Q: Which surface does the nanobody cover on this SsgA family sporulation/cell division regulator from Streptosporangiaceae?
Target: MSTNRTDQTTELGCYLPMWDEANDEFHNGWLTYRTDDPFFVRLEIEDWPLTVAAPRIVLLDGLNGRAECLSKPDRTALRVQPSSDGAYVLLGITQGDLLLAVFRTPADVLARHLVGMHELVPEQEEMTWIDWDTVIASLMQA
Starting nanobody: QVQLVESGGGLVQAEGSLRLSCLVSGDISLRFKVGWYRQAPGKQREFVARIGYRDRTKYADSVRGRFTISKDNSKKTLYLQMGSLQPEDTAVYYCRLEIANGYWGQGTQVTVSS

A model of the two together, with the target as the first chain:
């Protein structure tokens, strides 16, 4: 089945309350999920300079154990794991050898957002949401 | 490794001005929060000013209107312009990179005589 679903593109914006563990500061955070980029989720944090992209599978794995991914730019990495009591997820952001921040967000909030993303684009159906004609055209111009 | 080095301290008469500098070395951008703190003899270190993402600033009430924090990202330098100085501003001034593994400078002495 080679159905292109890009004419049905949808974006989910999802609020996360986030606490900076090192500085004891609250930040509003947002996850953005787009069906035309179905493997990735973007995290934006109020008053913080980096937007972090992560595979949605890394966020899901991080609810159940330790997971990590490289992100952009400039040697940025995201580490995701549950807190010791399981009530929170810890999001560690590094750049090179520097630990820039550790944010804490409620695990149930993150989990509900991931459920919503998977209801919109089920696992194993991600490829049907990519506009392969556009991707191929841009590679041919490179 | 990140290092912070303050300079510009010294002795100044009351009502005078000083400009402190903090050079940040290492592979880190000044887009993260950076700030100034001070410690007078026998007192706890206290917050003075901070500049963060998109140049958002915060000042302690005791310095608001007299001190101005700024930065130059290309020179990786944080500044504190101190005006209308009073003897109670006498302290060692420290800069700090406010990331999770926070880094402090060694401090520079500011002494305000009456």

A: It covers a hydrophobic strand around target Leu98 to Ala101, the neighboring Asp47 to Leu50 loop, and charged residues including Glu25 and Arg75. CDR3 pairs with the strand through backbone hydrogen bonds, while CDR1 and CDR2 meet the loop. Numbering is sequential along each chain, with no antibody scheme. Every structure and outcome here comes from computation, and nothing is measured.

Q: The starting nanobody is the parent, and all substitutions are in the binder. What do p.Arg31Ser and p.Phe32Tyr do in CDR1?

A: This candidate is about level by the score, so the parent stays. Ser31 rests against target Pro49, as arginine does. Tyr32 keeps phenylalanine's contacts with target Trp48, Pro49 and Leu100 but loses Leu50. Together, the shorter side chain and added hydroxyl seem tolerated.

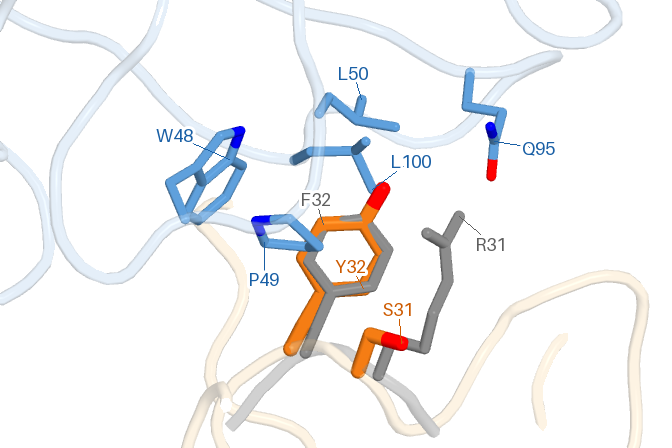
Binder p.Arg31Ser and p.Phe32Tyr near target Trp48, Pro49, Leu50 and Leu100, with old side chains gray, new ones orange and target residues blue. These views use one predicted model apiece and draw its polar contacts as dashes; the text goes by what most predictions agree on, which may be fewer bonds.

Q: And p.Ile28Phe with p.Phe32Tyr?

A: The pair is predicted to diminish binding and is dropped. No reliable pose emerges, so the new contacts are unknown. Since Tyr32 is tolerated alongside Ser31, suspicion falls on Phe28, whose ring may not fit where isoleucine meets target Leu98.

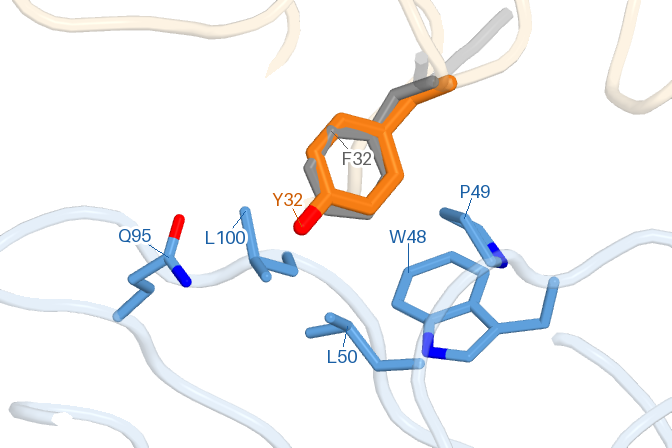
Binder p.Phe32Tyr beside target Trp48, Pro49, Leu50 and Leu100.

Q: What about p.Asp27Tyr in CDR1 and p.Tyr103Phe in CDR3?

A: Expect a weaker binder, leaving the parent in place. The candidate cannot be positioned with confidence. Tyrosine lacks the charge for Asp27's salt bridge to target Arg75, a plausible cost, though removing the hydroxyl from binder Tyr103, which lies against target Leu98, may also matter.

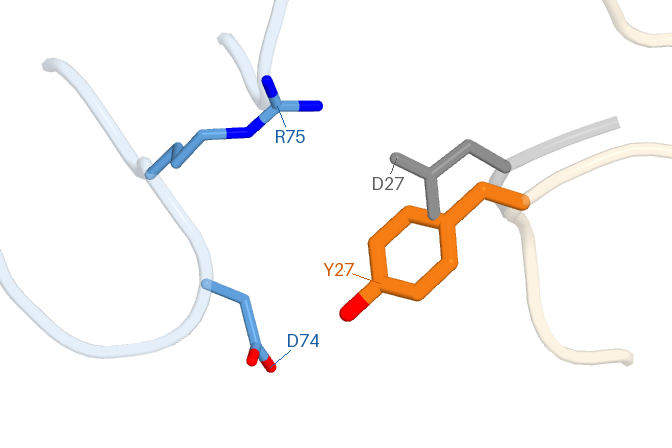
Binder p.Asp27Tyr near target Asp74 and Arg75.

Q: How do p.Tyr53Leu in CDR2 and p.Asn101Ile in CDR3 fare?

A: They are inferior by the score and are set aside. In the parent, Tyr53 lies across target Asp47, Trp48 and Pro49, while Asn101 pairs backbones with target Leu99. The candidate's pose is uncertain, but losing a flat ring or adding a branched side chain at the strand could each spoil the fit.

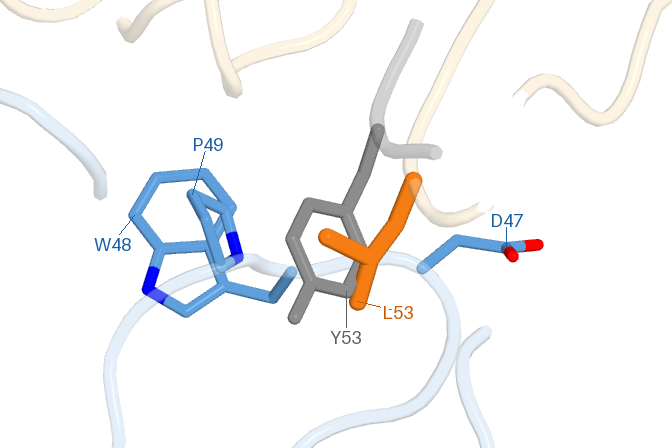
Binder p.Tyr53Leu against target Asp47, Trp48 and Pro49.

Q: What comes of p.Arg31Asp with p.Asn101Gln?

A: This candidate is predicted to boost binding and becomes the parent. Asp31 still touches target Pro49. Gln101 keeps asparagine's packing and backbone pairing with target Leu99 and adds a side-chain hydrogen bond to that residue's backbone, probably through its longer reach. Binder Glu98 also gains a backbone hydrogen bond to target Asn23. Neither substitution can take sole credit.

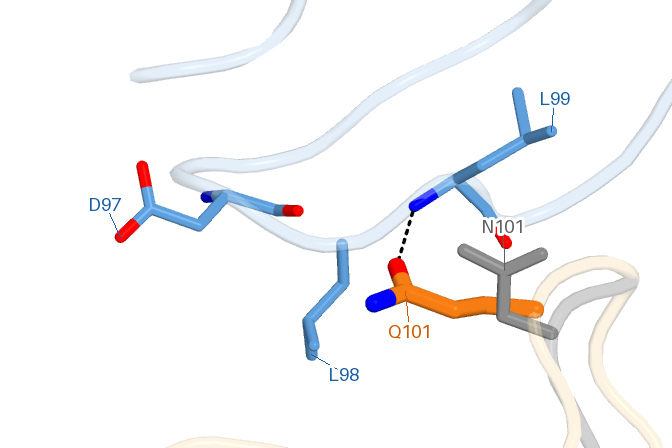
Binder p.Asn101Gln beside target Asp97, Leu98 and Leu99.

Q: And p.Tyr53Phe with p.Ile99Phe in CDR3?

A: By the score they are inferior, so the parent stands. Phe53 retains tyrosine's loop contacts. Phe99 reaches target Leu100 but, unlike isoleucine, misses Leu98, and binder Gln101 loses its hydrogen bonds to target Leu99. The bulkier ring may disturb the strand pairing.

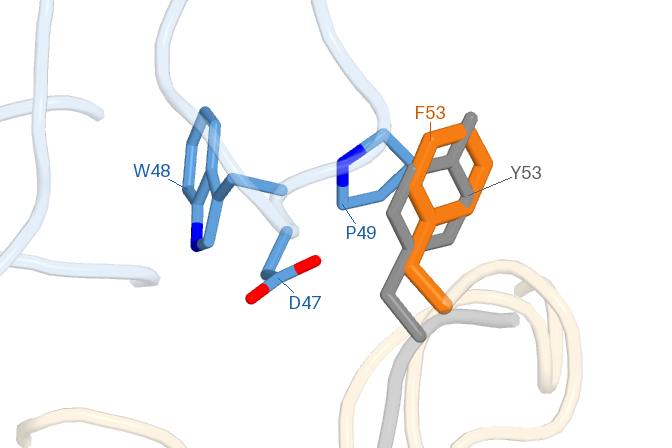
Binder p.Tyr53Phe against target Asp47, Trp48 and Pro49.

Q: What follows from p.Asp27Leu and p.Ile99Thr?

A: A weaker binder is expected, and neither is kept. Leu27 gives up the salt bridge to target Arg75 and only grazes Leu98. The smaller, more polar Thr99 keeps target Leu100 but loses Leu98, as do binder Val2 and Ile28, and Gln101's side-chain hydrogen bond disappears. The whole cluster around target Leu98 appears to loosen.

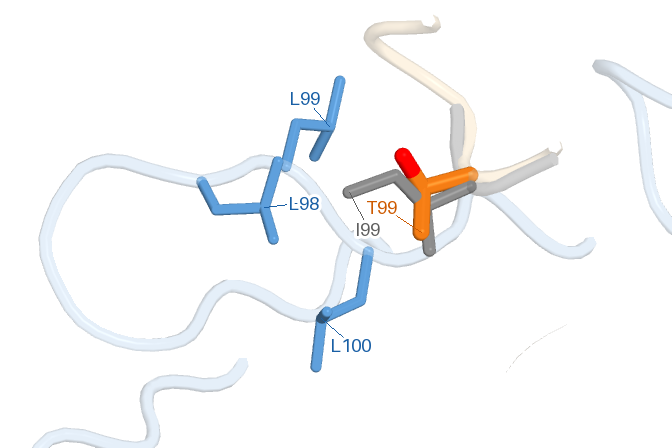
Binder p.Ile99Thr beside target Leu98, Leu99 and Leu100.

Q: How about p.Asp31Arg and p.Lys33Pro, both in CDR1?

A: They are predicted to diminish binding sharply and are discarded. Arg31 only brushes target Pro49, Pro33 has no lasting contact to replace lysine's salt bridge with target Glu25, and binder Arg56 stops packing against target Asp47. The starting design accommodates Arg31, so proline, uncharged and rigid, is the likelier cause.

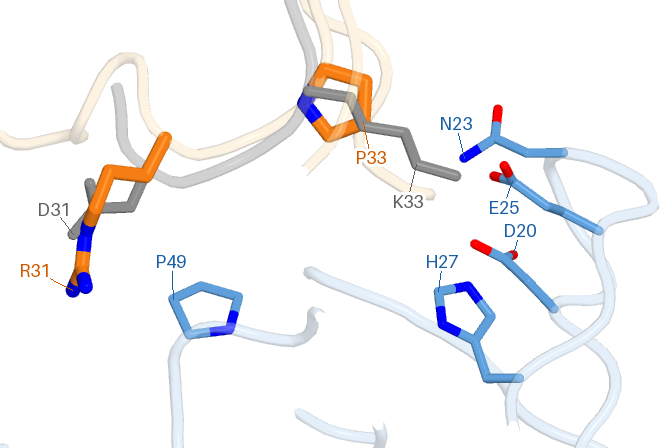
Binder p.Lys33Pro and p.Asp31Arg with target Asp20, Asn23, Glu25, His27 and Pro49.

Q: What do p.Ser29Thr in CDR1 and p.Glu98Asn in CDR3 bring?

A: The candidate is superior by the score and takes over as parent. Neither serine nor threonine at binder position 29 holds a target contact, and Asn98 keeps the backbone hydrogen bond to target Asn23. Binder Lys33, however, gains a salt bridge to target Asp20 and packs against Asn23. Removing a negative charge near this acidic patch may help, though the pair is not separated.

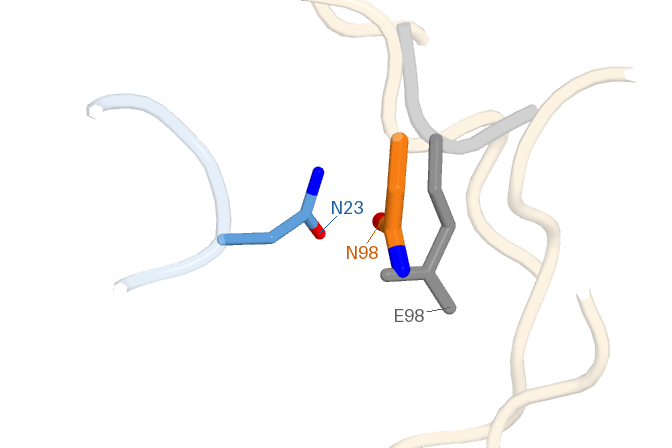
Binder p.Glu98Asn next to target Asn23.

Q: And p.Ile28Phe with p.Ala100Val in CDR3?

A: This is expected to be a much weaker binder, so the parent remains. No dependable pose is found. In the parent, Ala100 pairs backbones with target Leu99 and Leu100 and nestles against Leu99 and Ala101, where valine's branch may lack room. Phe28 is already suspect, so either could be responsible.

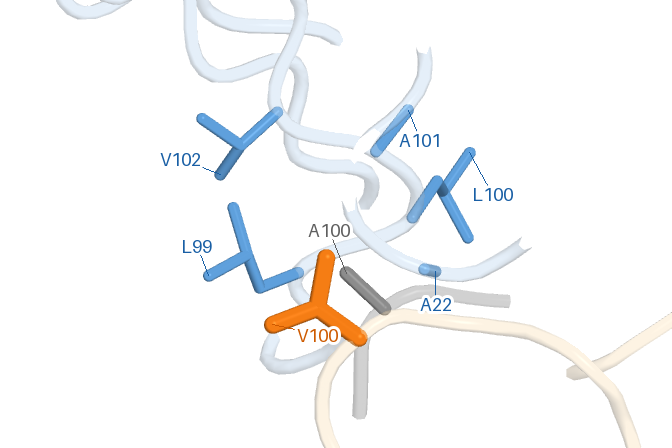
Binder p.Ala100Val among target Ala22, Leu99, Leu100, Ala101 and Val102.

Q: What happens with p.Lys33Pro and p.Asn98Pro?

A: The result is far inferior by the score and is not kept. The binder shifts. Pro33 meets target Asp47 and Trp48, abandoning lysine's links to Asp20, Asn23, Glu25 and His27. Pro98 trades the backbone hydrogen bond to target Asn23 for packing there and on Glu25. New hydrogen bonds form elsewhere, but apparently cannot offset these losses, together with the Arg75 salt bridge and the hold of binder Val2 and Ile28 on target Leu98.

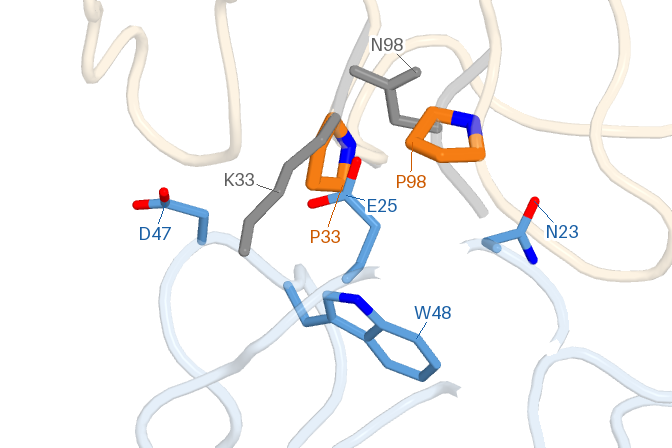
Binder p.Lys33Pro and p.Asn98Pro near target Asn23, Glu25, Asp47 and Trp48, with the old binder overlaid on the new pose.

Q: How do p.Lys33Arg and p.Gln101Asn compare?

A: They are predicted to diminish binding, and the parent is unchanged. Arg33 keeps only the salt bridge to target Glu25, and Asn101 only the backbone pairing with target Leu99. Binder Arg96 gains a hydrogen bond to target Asn23, but shape and reach seem to matter even when chemistry is conserved.

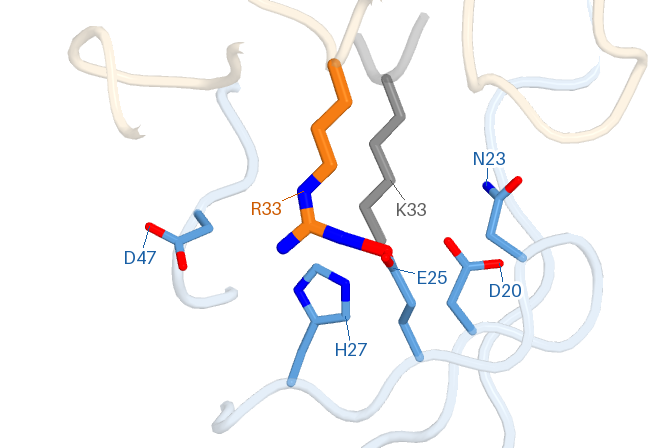
Binder p.Lys33Arg with target Asp20, Asn23, Glu25, His27 and Asp47.

Q: What about p.Tyr53Asp with p.Ile99Arg?

A: A far weaker binder is expected, and both are dropped. The pose is unresolved. Asp53 would replace a ring with negative charge beside target Asp47, and Arg99 would put a charge where isoleucine meets target Leu100. Both are plausible mismatches.

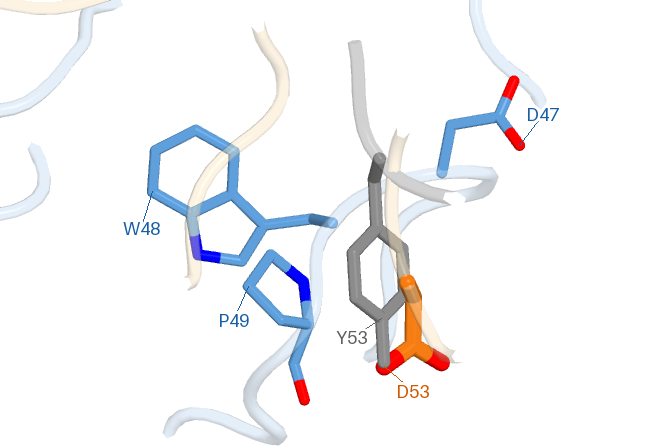
Binder p.Tyr53Asp by target Asp47, Trp48 and Pro49.

Q: And p.Lys33Arg with p.Gln101Pro?

A: The score ranks this candidate far inferior, so the parent holds. Arg33 loses target Asp20 but bridges to Glu25 and Asp47 and hydrogen-bonds to His27. Pro101 loses all steady contact, while binder Tyr103 leaves target Leu98 and Arg56 loses its salt bridge to target Asp47. Only position 101 differs from the Arg33 and Asn101 candidate, so the steeper drop points to proline, which has no backbone NH for strand pairing.

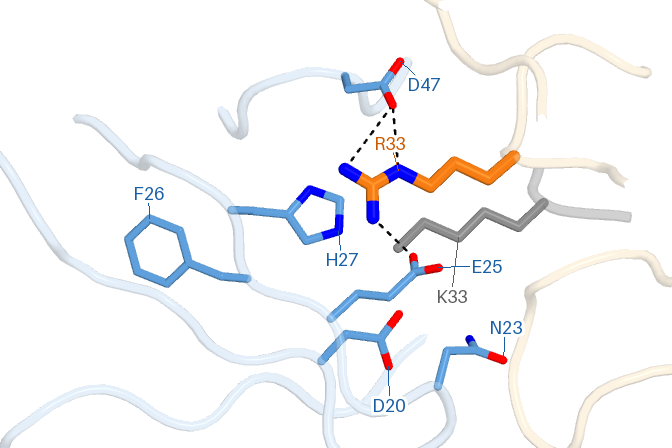
Binder p.Lys33Arg among target Asp20, Asn23, Glu25, Phe26, His27 and Asp47.

Q: What do p.Gly52Ala in CDR2 and p.Asn98Met do?

A: Together they are predicted to boost binding, making this the new parent. Ala52 lightly touches target Asp47, where glycine has no steady contact. Met98 keeps the backbone hydrogen bond to target Asn23 and now packs against it, while binder Lys33 moves its packing from target Asn23 to Glu25. A snugger fit may explain the gain, though each substitution's share is unknown.

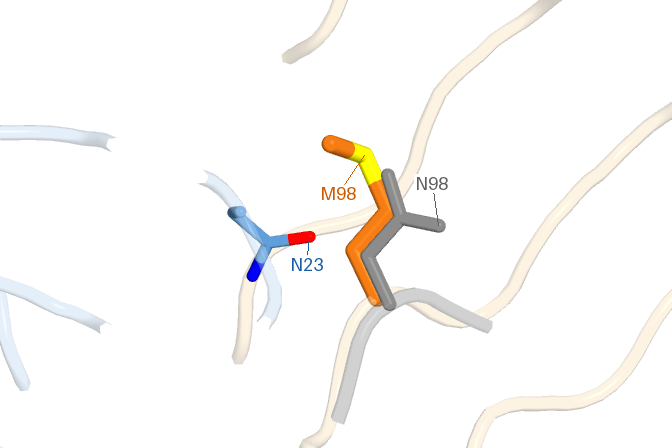
Binder p.Asn98Met next to target Asn23.

Q: Which design is best overall?

A: That one, which carries p.Ser29Thr, p.Arg31Asp, p.Gly52Ala, p.Glu98Met and p.Asn101Gln relative to the start. It is expected to be a much stronger binder than the starting nanobody, and its interface is confidently modelled.
Final nanobody: QVQLVESGGGLVQAEGSLRLSCLVSGDITLDFKVGWYRQAPGKQREFVARIAYRDRTKYADSVRGRFTISKDNSKKTLYLQMGSLQPEDTAVYYCRLMIAQGYWGQGTQVTVSS

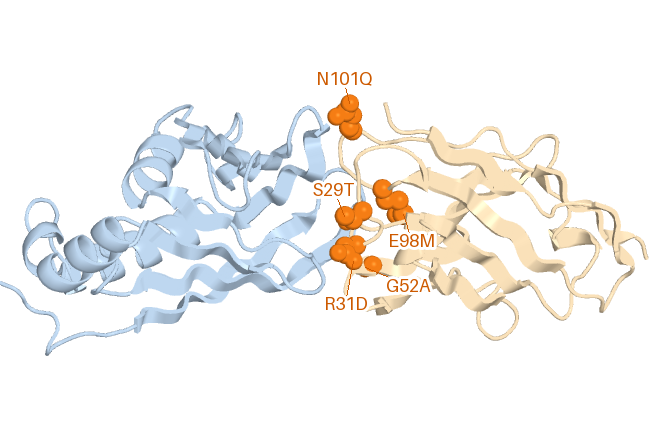
The whole final complex, with the target pale blue, the binder pale orange and side chains that differ from the start as orange spheres.

Q: What does this target want from a binder?

A: The predictions favor a CDR3 that pairs with the target's strand: aliphatic Ile99, small Ala100, and Gln101 reaching the backbone of target Leu99. Binder Val2, Ile28 and Tyr103 surround target Leu98, while rings at binder positions 32 and 53 cover target Trp48 and Pro49.

They also favor matched charges, with binder Lys33 at target Asp20 and Glu25, binder Arg50 at Glu25, binder Arg56 at Asp47, and binder Asp27 at target Arg75. Binder position 98 does best uncharged, with its backbone bonded to target Asn23.

They disfavor proline at binder positions 33, 98 and 101, extra bulk at 28, 99 and 100, polar or charged replacements for Ile99, and loss of Asp27's charge or Tyr53's ring. Because substitutions come in pairs, most of these single-position preferences remain inferences.